# Designing a minibinder for an Anaerococcus stress response protein

The target is an Asp23/Gls24 family envelope stress response protein from Anaerococcus.

Target sequence: MSGSFINGSVKIADEILDQIAVAAASDVYGVYCEDNQDKSFRLHKRNSKSKVKKHGENLHFTLDVNFDRNINVRKTVKKIQENVKNIVENMTGISVTRVDVNVGNLEI

Starting binder: SPVVVVEDLDELSPEELERIIEIARASGAPDENLRMLANLFRRFEELKRQSSARARRLRRIARRAMRLLLEEFGEAAPGIRVEIEEVEEQ

Predicted starting complex, target first:
Amino acid sequence: MSGSFINGSVKIADEILDQIAVAAASDVYGVYCEDNQDKSFRLHKRNSKSKVKKHGENLHFTLDVNFDRNINVRKTVKKIQENVKNIVENMTGISVTRVDVNVGNLEI
Amino acid sequence: SPVVVVEDLDELSPEELERIIEIARASGAPDENLRMLANLFRRFEELKRQSSARARRLRRIARRAMRLLLEEFGEAAPGIRVEIEEVEEQ
Repeated sequence: MSGSFINGSVKIADEILDQIAVAAASDVYGVYCEDNQDKSFRLHKRNSKSKVKKHGENLHFTLDVNFDRNINVRKTVKKIQENVKNIVENMTGISVTRVDVNVGNLEI
Repeated sequence: SPVVVVEDLDELSPEELERIIEIARASGAPDENLRMLANLFRRFEELKRQSSARARRLRRIARRAMRLLLEEFGEAAPGIRVEIEEVEEQ
């Protein structure tokens, strides 16, 4: 009887973690995610630009991002990984041990 | 009956947050979501005291995350009402 509320709330927490991760990644110079949030829209949708998974007490993120032209890919991926880890850990208190970054397109 | 109304995250008190957590817990919110709200609130309050561009960006992120959690609580718990205005970022 008690499982249905817990399951729904767990999914909501994952969506919030994903939104924090996307915001952290988008804060890195030259990085954008194509998800334009509609301020008048309050339905929770699955965030396809970030997928969080729990691994024990830790979080693993997989991010889909795009880079502007003339961006050092390796350096920028590392900055994304560091910034996502730092911001998520500082805001939630939950350890982040893996951030995988998929670059969907490069502006050529 | 007592209702906690959240209108402005900058003016949300620790006492109001504790009441929100109690009401949300009674309505079945999992501990993970309650801890996340508490951590976000603490960070939001810390960032309010800083004036750097980085602190403003982090506060904006925390505000958005807190708003999403609070809106979900308000839809699930009759003792919580959320009427937060959107604020343009600077």

Every structure and binding outcome here is computed, not measured.

## Candidate 1: arginine 57 to lysine, alanine 65 to histidine, glutamate 86 to valine

Q: Do these binder mutations tend to improve or spoil predicted binding?

A: They tend to spoil it. Lys57 keeps the salt bridge to target Asp27, and position 86 has no steady target contact either way. Where Ala65 only grazes target Ile16, His65 rests against the target's Ile16, Gln19 and Ile20 and hydrogen-bonds to Gln19. These added contacts do not explain the loss. The starting binder remains the running best.

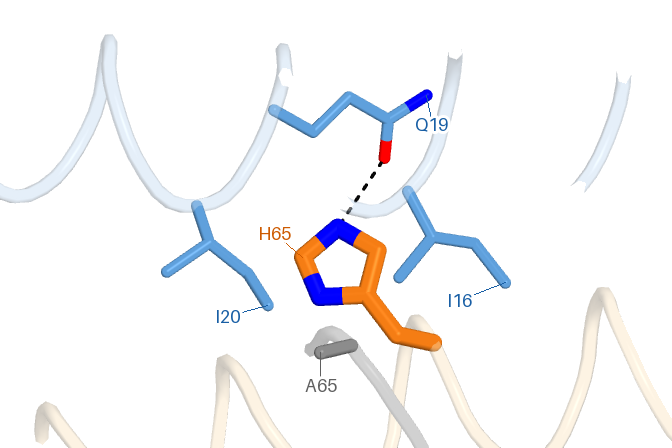
Alanine 65 to histidine, with the old side chain gray, the new one orange, and target Ile16, Gln19 and Ile20 blue. Here and below, any dashes link polar atoms that lie close in one sampled model; the discussion ignores those that don't recur across predictions.

## Candidate 2: methionine 36 to alanine, alanine 65 to glutamate, leucine 69 to methionine

Q: Could these mutations give the binder a tighter hold?

A: No, a far looser hold is predicted, with no reliable placement on the target. In the running best, Met36 covers target Ile16, Leu17 and Thr92, and Leu69 also meets Ile16. Shrinking position 36 and adding a charge at 65 may both disturb this largely hydrophobic patch, but neither is tested alone.

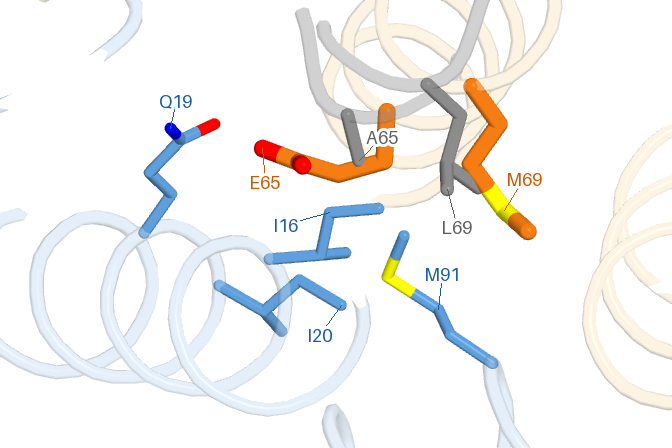
Alanine 65 to glutamate and leucine 69 to methionine, with target Ile16, Gln19, Ile20 and Met91.

## Candidate 3: isoleucine 61 to proline, alanine 62 to leucine, leucine 69 to lysine

Q: Is predicted binding preserved, improved or reduced following these mutations?

A: Greatly reduced, and the binder's position becomes uncertain. Beforehand, Ile61 sits against target Ile20, Ala23 and Met91. Proline may distort the binder's third helix, while lysine puts a charge where Leu69 meets target Ile16.

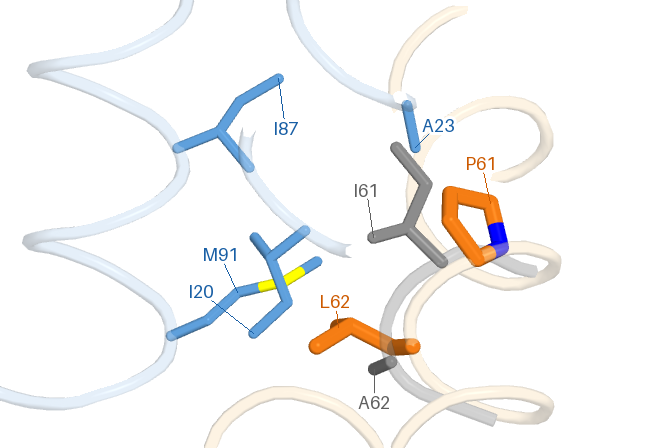
Isoleucine 61 to proline and alanine 62 to leucine, overlaid on the earlier pose, with target Ile20, Ala23, Ile87 and Met91.

## Candidate 4: leucine 40 to methionine

Q: A quick check on leucine 40 to methionine: gain, loss or wash?

A: A predicted wash, so it is not kept. Packing against target Met91 gives way to a hydrogen bond between the two backbones, and binder Arg43 loses its bond to the backbone of target Asn90. These changes may offset one another.

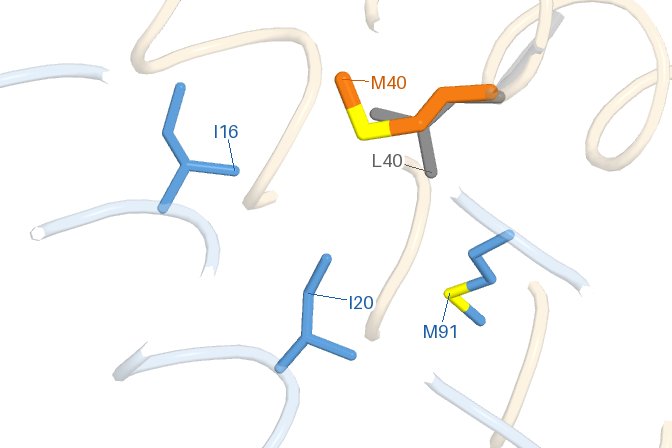
Leucine 40 to methionine, with target Ile16, Ile20 and Met91.

## Candidate 5: asparagine 33 to threonine, leucine 40 to isoleucine, glutamate 72 to arginine

Q: Weaker or stronger: the binder with these three mutations?

A: Much stronger in the prediction, and it becomes the running best. Arg72 touches target Ile12 as Glu72 does, but adds a salt bridge to target Glu15, so the charge reversal plausibly helps. Ile40 keeps the packing against target Met91 and adds a backbone hydrogen bond to it.

Binder Met36 also gains contact with target Ala13, and binder Leu68 with target Glu15. Against this, binder positions 33 and 43 lose hydrogen bonds to the backbones of target Ser9 and Asn90, respectively. The credit belongs to the three mutations together.

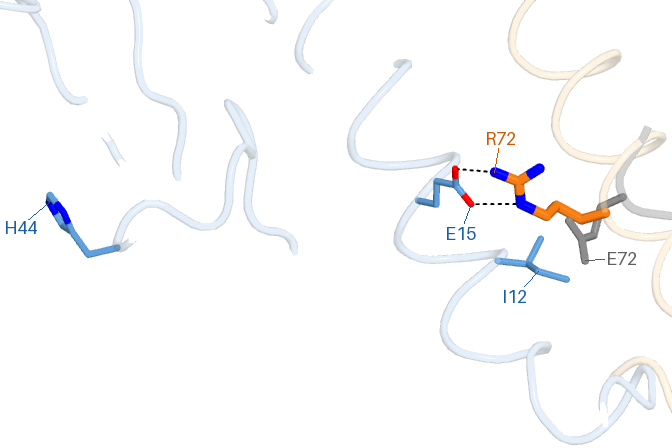
Glutamate 72 to arginine, with target Ile12, Glu15 and His44.

## Candidate 6: glutamate 32 to glutamine

Q: Is glutamate 32 to glutamine favourable or unfavourable for predicted binding?

A: Neither; it looks neutral, and Glu32 stays. Uncharged glutamine gives up the salt bridge to target Lys54 and only brushes the target's Lys54 and Ile94, suggesting that this bridge contributes little.

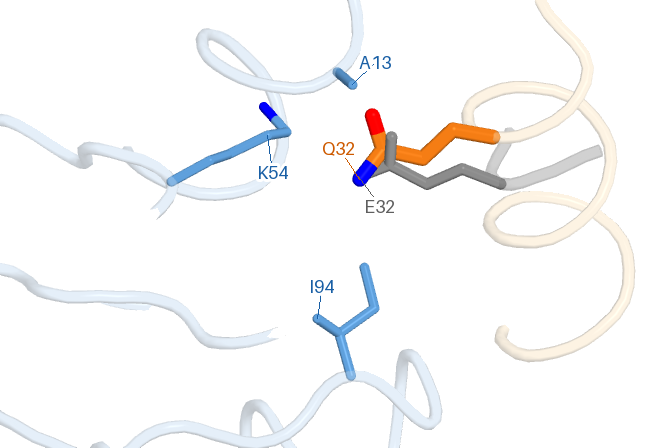
Glutamate 32 to glutamine, with target Ala13, Lys54 and Ile94.

## Candidate 7: phenylalanine 73 to tyrosine

Q: Does phenylalanine 73 to tyrosine tend to improve or spoil modelled binding?

A: It seems to do neither, and Phe73 stays. Both aromatic rings lie against target Phe5, and the added hydroxyl brings no evident benefit.

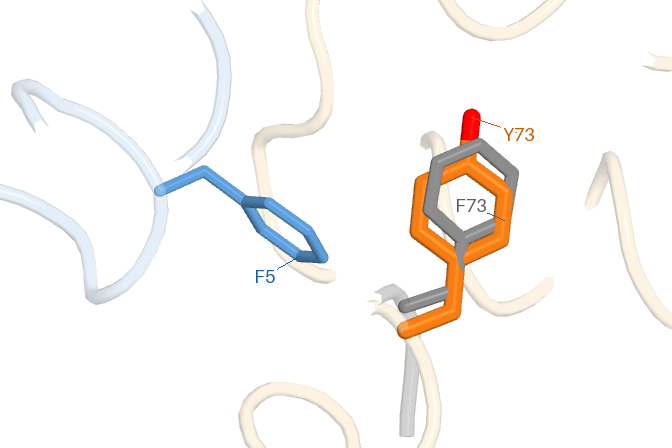
Phenylalanine 73 to tyrosine, with target Phe5.

## Candidate 8: glutamate 75 to methionine

Q: Could glutamate 75 to methionine tighten the binder's hold?

A: No, the predicted hold is looser. Glu75 only skims target Gly3, and Met75 makes no lasting target contact, so the contacts leave this result unexplained.

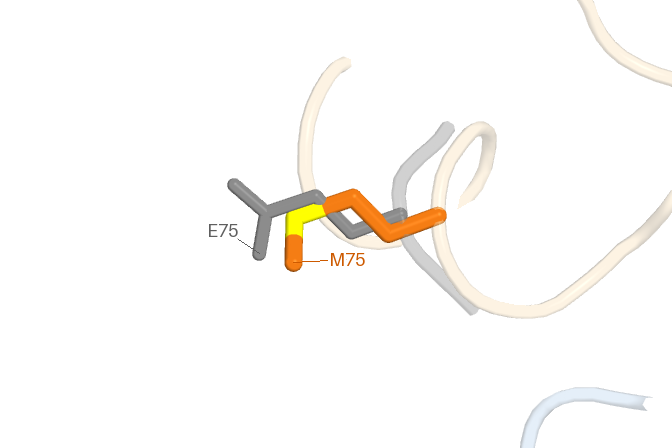
Glutamate 75 to methionine, with no target residue near enough to draw.

## Candidate 9: alanine 29 to proline, arginine 35 to phenylalanine, isoleucine 40 to leucine

Q: Is computed binding preserved, improved or reduced with this set?

A: Sharply reduced. Binder position 29 loses contact with target Phe5, as do binder Phe73 and Ala76, perhaps because proline reshapes the loop. Position 35 has no steady target contact before or after. Leu40 still touches target Met91 but lacks the backbone bond, while binder Arg43 regains its bond to target Asn90.

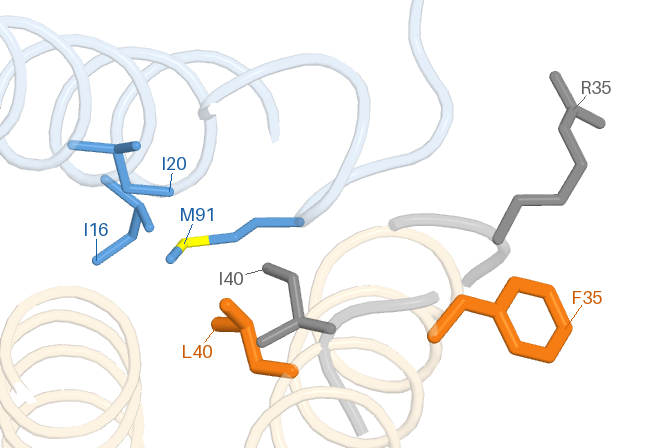
Isoleucine 40 to leucine and arginine 35 to phenylalanine, with target Ile16, Ile20 and Met91.

## Candidate 10: phenylalanine 73 to proline

Q: Weaker or stronger: the binder with phenylalanine 73 to proline?

A: Far weaker, as modelled. Binder positions 73 and 29 both let go of target Phe5. Binder Met36 and Ile40 lose their packing against target Ile16 and Met91, respectively, though binder Arg54 reaches target Asp27. Proline cannot donate a backbone hydrogen bond, so a distorted helix may explain such widespread changes.

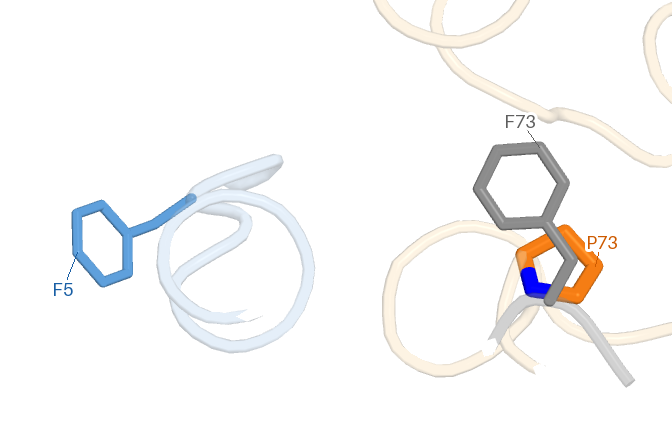
Phenylalanine 73 to proline, with target Phe5.

## Candidate 11: serine 27 to alanine

Q: A quick check on serine 27 to alanine: gain, loss or wash?

A: A wash in the prediction, so Ser27 stays. Either small side chain rests against target Phe5, which suggests the hydroxyl is dispensable.

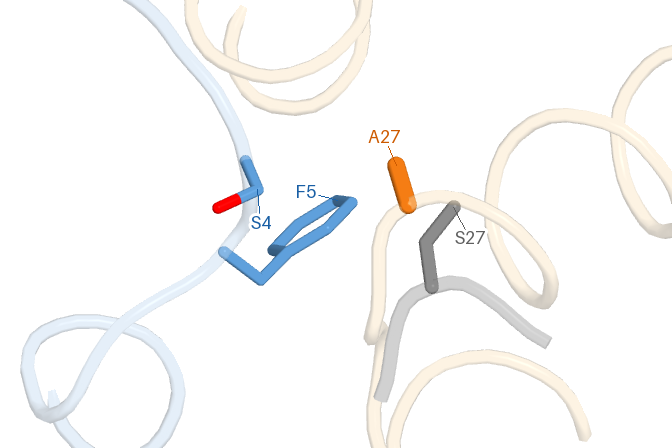
Serine 27 to alanine, with target Ser4 and Phe5.

## Candidate 12: alanine 29 to glycine, arginine 57 to glutamate, alanine 65 to proline

Q: Are these mutations favourable or unfavourable for predicted binding?

A: Strongly unfavourable. Glu57 replaces the salt bridge to target Asp27 with a pairing of like charges, although binder Arg60 forms a substitute bridge. Gly29 retains only faint contact with target Phe5. Pro65 keeps target Ile20 and adds Gln19 but may bend its helix, and binder Ile40 and Ile61 stop packing against target Met91. Any of the three could contribute.

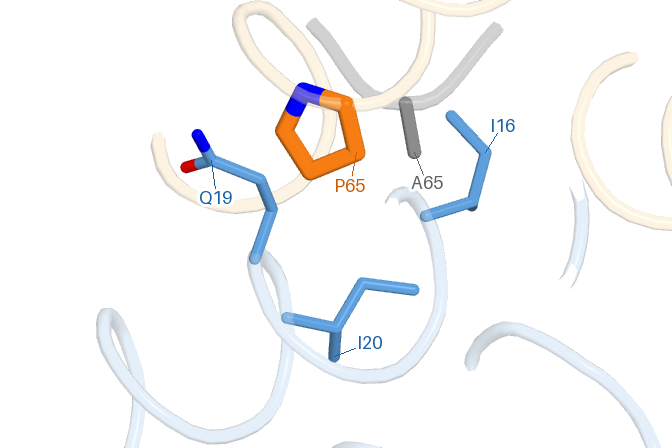
Alanine 65 to proline, with target Ile16, Gln19 and Ile20.

## Candidate 13: phenylalanine 73 to valine

Q: Does phenylalanine 73 to valine tend to improve or spoil predicted binding?

A: It tends to spoil it. The contact with target Phe5 disappears. Since tyrosine keeps that contact while valine and proline lose it, the position appears to need the reach of an aromatic ring.

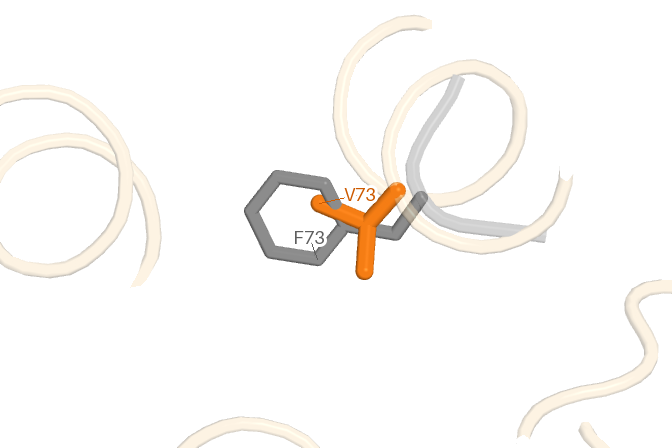
Phenylalanine 73 to valine, with the old binder overlaid on the new pose and no target residue near enough to draw.

## Candidate 14: leucine 69 to alanine

Q: Could leucine 69 to alanine give the binder a tighter hold?

A: Yes, a tighter hold is predicted, and Ala69 joins the running best. Both side chains touch target Ile16, so the contacts alone do not explain the gain. A smaller residue may let the helix settle more comfortably against the target.

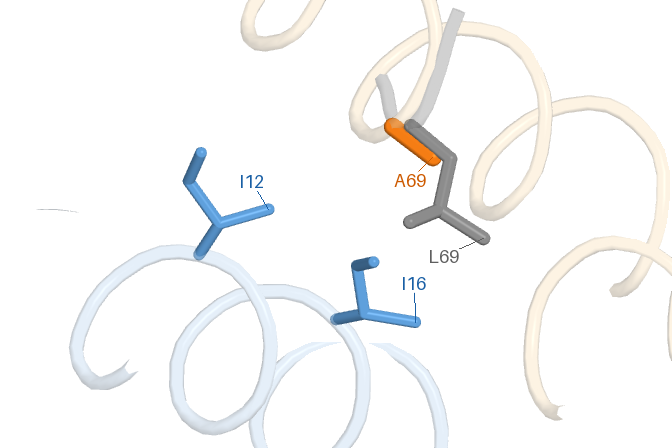
Leucine 69 to alanine, with target Ile12 and Ile16.

## Candidate 15: serine 27 to tyrosine, isoleucine 61 to tryptophan, phenylalanine 73 to tyrosine

Q: Is modelled binding preserved, improved or reduced following these mutations?

A: Greatly reduced. Trp61 keeps target Ala23 but trades the target's Ile20 and Met91 for Ala24, Asp27 and Ile87. Both tyrosines maintain contact with target Phe5, and Tyr73 adds target Ile12. Tyr73 alone looks neutral in candidate 7, so excess bulk at 61 or 27 is the likelier cause.

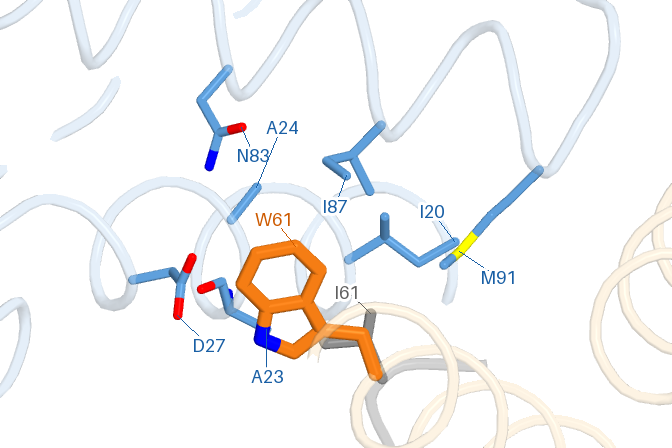
Isoleucine 61 to tryptophan, with target residues including Ile20, Ala23, Ala24, Asp27, Ile87 and Met91.

## Candidate 16: proline 30 to glutamine

Q: A quick check on proline 30 to glutamine: gain, loss or wash?

A: A computed wash, and Pro30 stays. Gln30 keeps the contact with target Ser9 and adds a backbone hydrogen bond. Binder Thr33 also gains bonds to Ser9 and touches target Ala13. Extra hydrogen bonds need not help, perhaps because they replace bonds to water.

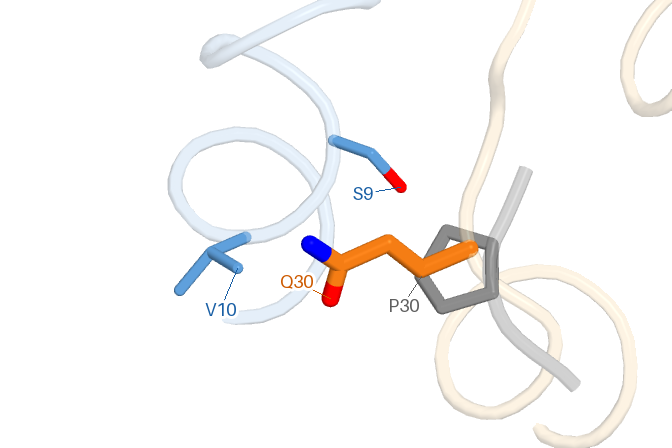
Proline 30 to glutamine, with target Ser9 and Val10.

## Candidate 17: methionine 36 to leucine, leucine 58 to glutamate, methionine 66 to leucine

Q: Weaker or stronger: the binder with this combination?

A: Stronger, by prediction, and all three mutations enter the running best. Like Met36, Leu36 covers target Ala13, Ile16, Leu17 and Thr92. Glu58 keeps target Ile87 but loses Met91, and position 66 has no steady target contact either way. Binder Thr33 gains a hydrogen bond to the backbone of target Ser9. Leucine may fill the patch at 36 with less flexibility to lose, but no candidate isolates it.

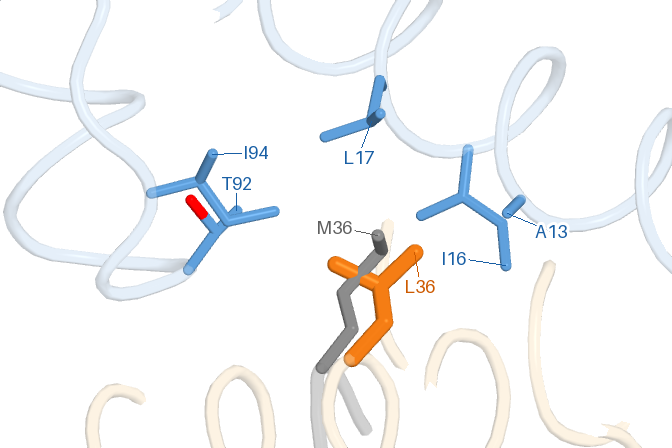
Methionine 36 to leucine, with target Ala13, Ile16, Leu17, Thr92 and Ile94.

## Candidate 18: arginine 54 to leucine, leucine 68 to lysine, arginine 72 to phenylalanine

Q: Is this set favourable or unfavourable for predicted binding?

A: Unfavourable. Phe72 touches target Gly8, Ser9 and Ile12 but gives up the salt bridge to target Glu15. Lys68 takes over that bridge, at the possible cost of sitting near positively charged target Arg46. Binder Ala69 loses target Ile16, and position 54 loses its slight touch on target Asn83.

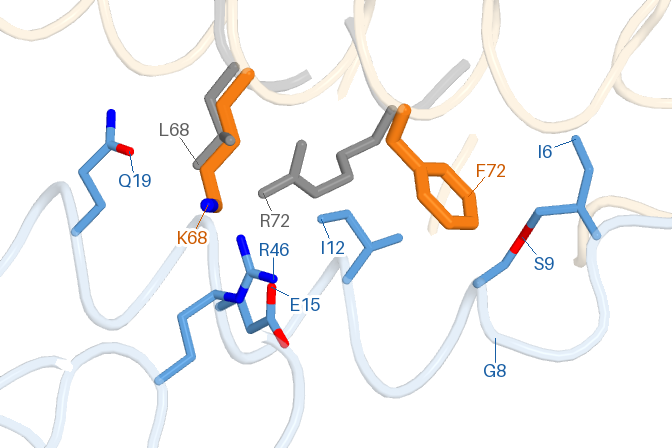
Leucine 68 to lysine and arginine 72 to phenylalanine, with target residues including Gly8, Ser9, Ile12, Glu15 and Arg46.

## Candidate 19: serine 27 to alanine, alanine 29 to serine, leucine 36 to isoleucine

Q: Do these mutations tend to improve or spoil predicted binding?

A: They seem to do neither and are not kept. Ala27 and Ser29 both lie against target Phe5. Ile36 keeps target Leu17 and exchanges the target's Ala13, Ile16 and Thr92 for Ile94, while binder Thr33 loses its bond to target Ser9. Position 36 appears to accept several hydrophobic shapes of similar size.

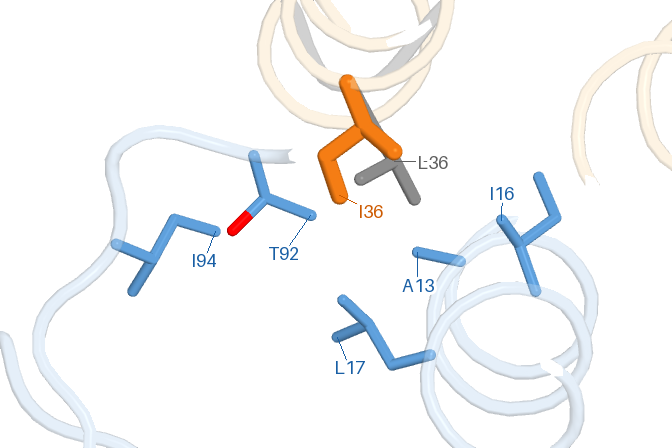
Leucine 36 to isoleucine, with target Ala13, Ile16, Leu17, Thr92 and Ile94.

## The resulting binder and what the target wants

Candidate 17 is the overall best, with far better predicted binding than the start. It carries Thr33, Ile40 and Arg72 from candidate 5, Ala69 from candidate 14, and its own Leu36, Glu58 and Leu66.

Final binder: SPVVVVEDLDELSPEELERIIEIARASGAPDETLRLLANIFRRFEELKRQSSARARRERRIARRALRLALERFGEAAPGIRVEIEEVEEQ

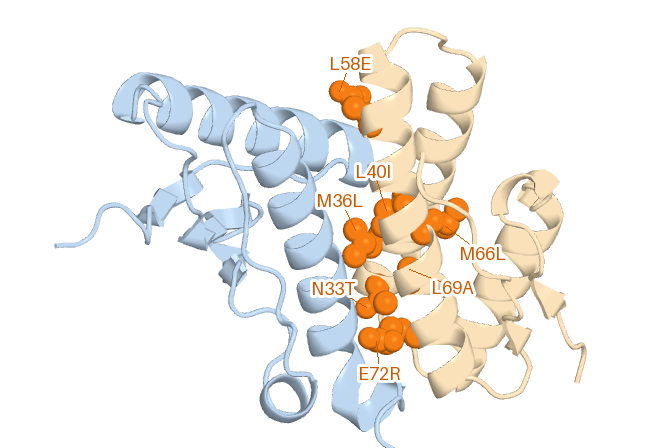
The final complex, with the target pale blue, the binder pale orange and side chains that differ from the start as orange spheres.

The predictions favor a hydrophobic centre built on the binder's second and third helices. Medium-sized side chains suit binder position 36, against target Ala13, Ile16, Leu17 and Thr92, and position 61, against target Ile20, Ala23, Ile87 and Met91. Binder Leu68 adds cover over target Ile16, while small alanines suit positions 65 and 69, with the clearest evidence at 69.

Around this centre, they favor an aromatic ring at binder position 73 and a small residue at 29 to meet target Phe5. Positive charges at binder positions 72 and 57 complement target Glu15 and Asp27, although that evidence comes from combined mutations. The salt bridge to target Lys54 and extra hydrogen bonds to target Ser9 appear to matter less.

The predictions argue against proline in the binder's third helix and against removing the ring at 73. More tentatively, they disfavor proline at 29, alanine at 36, bulky residues at 61 or 65, and charges placed against the hydrophobic centre or beside a like charge on the target.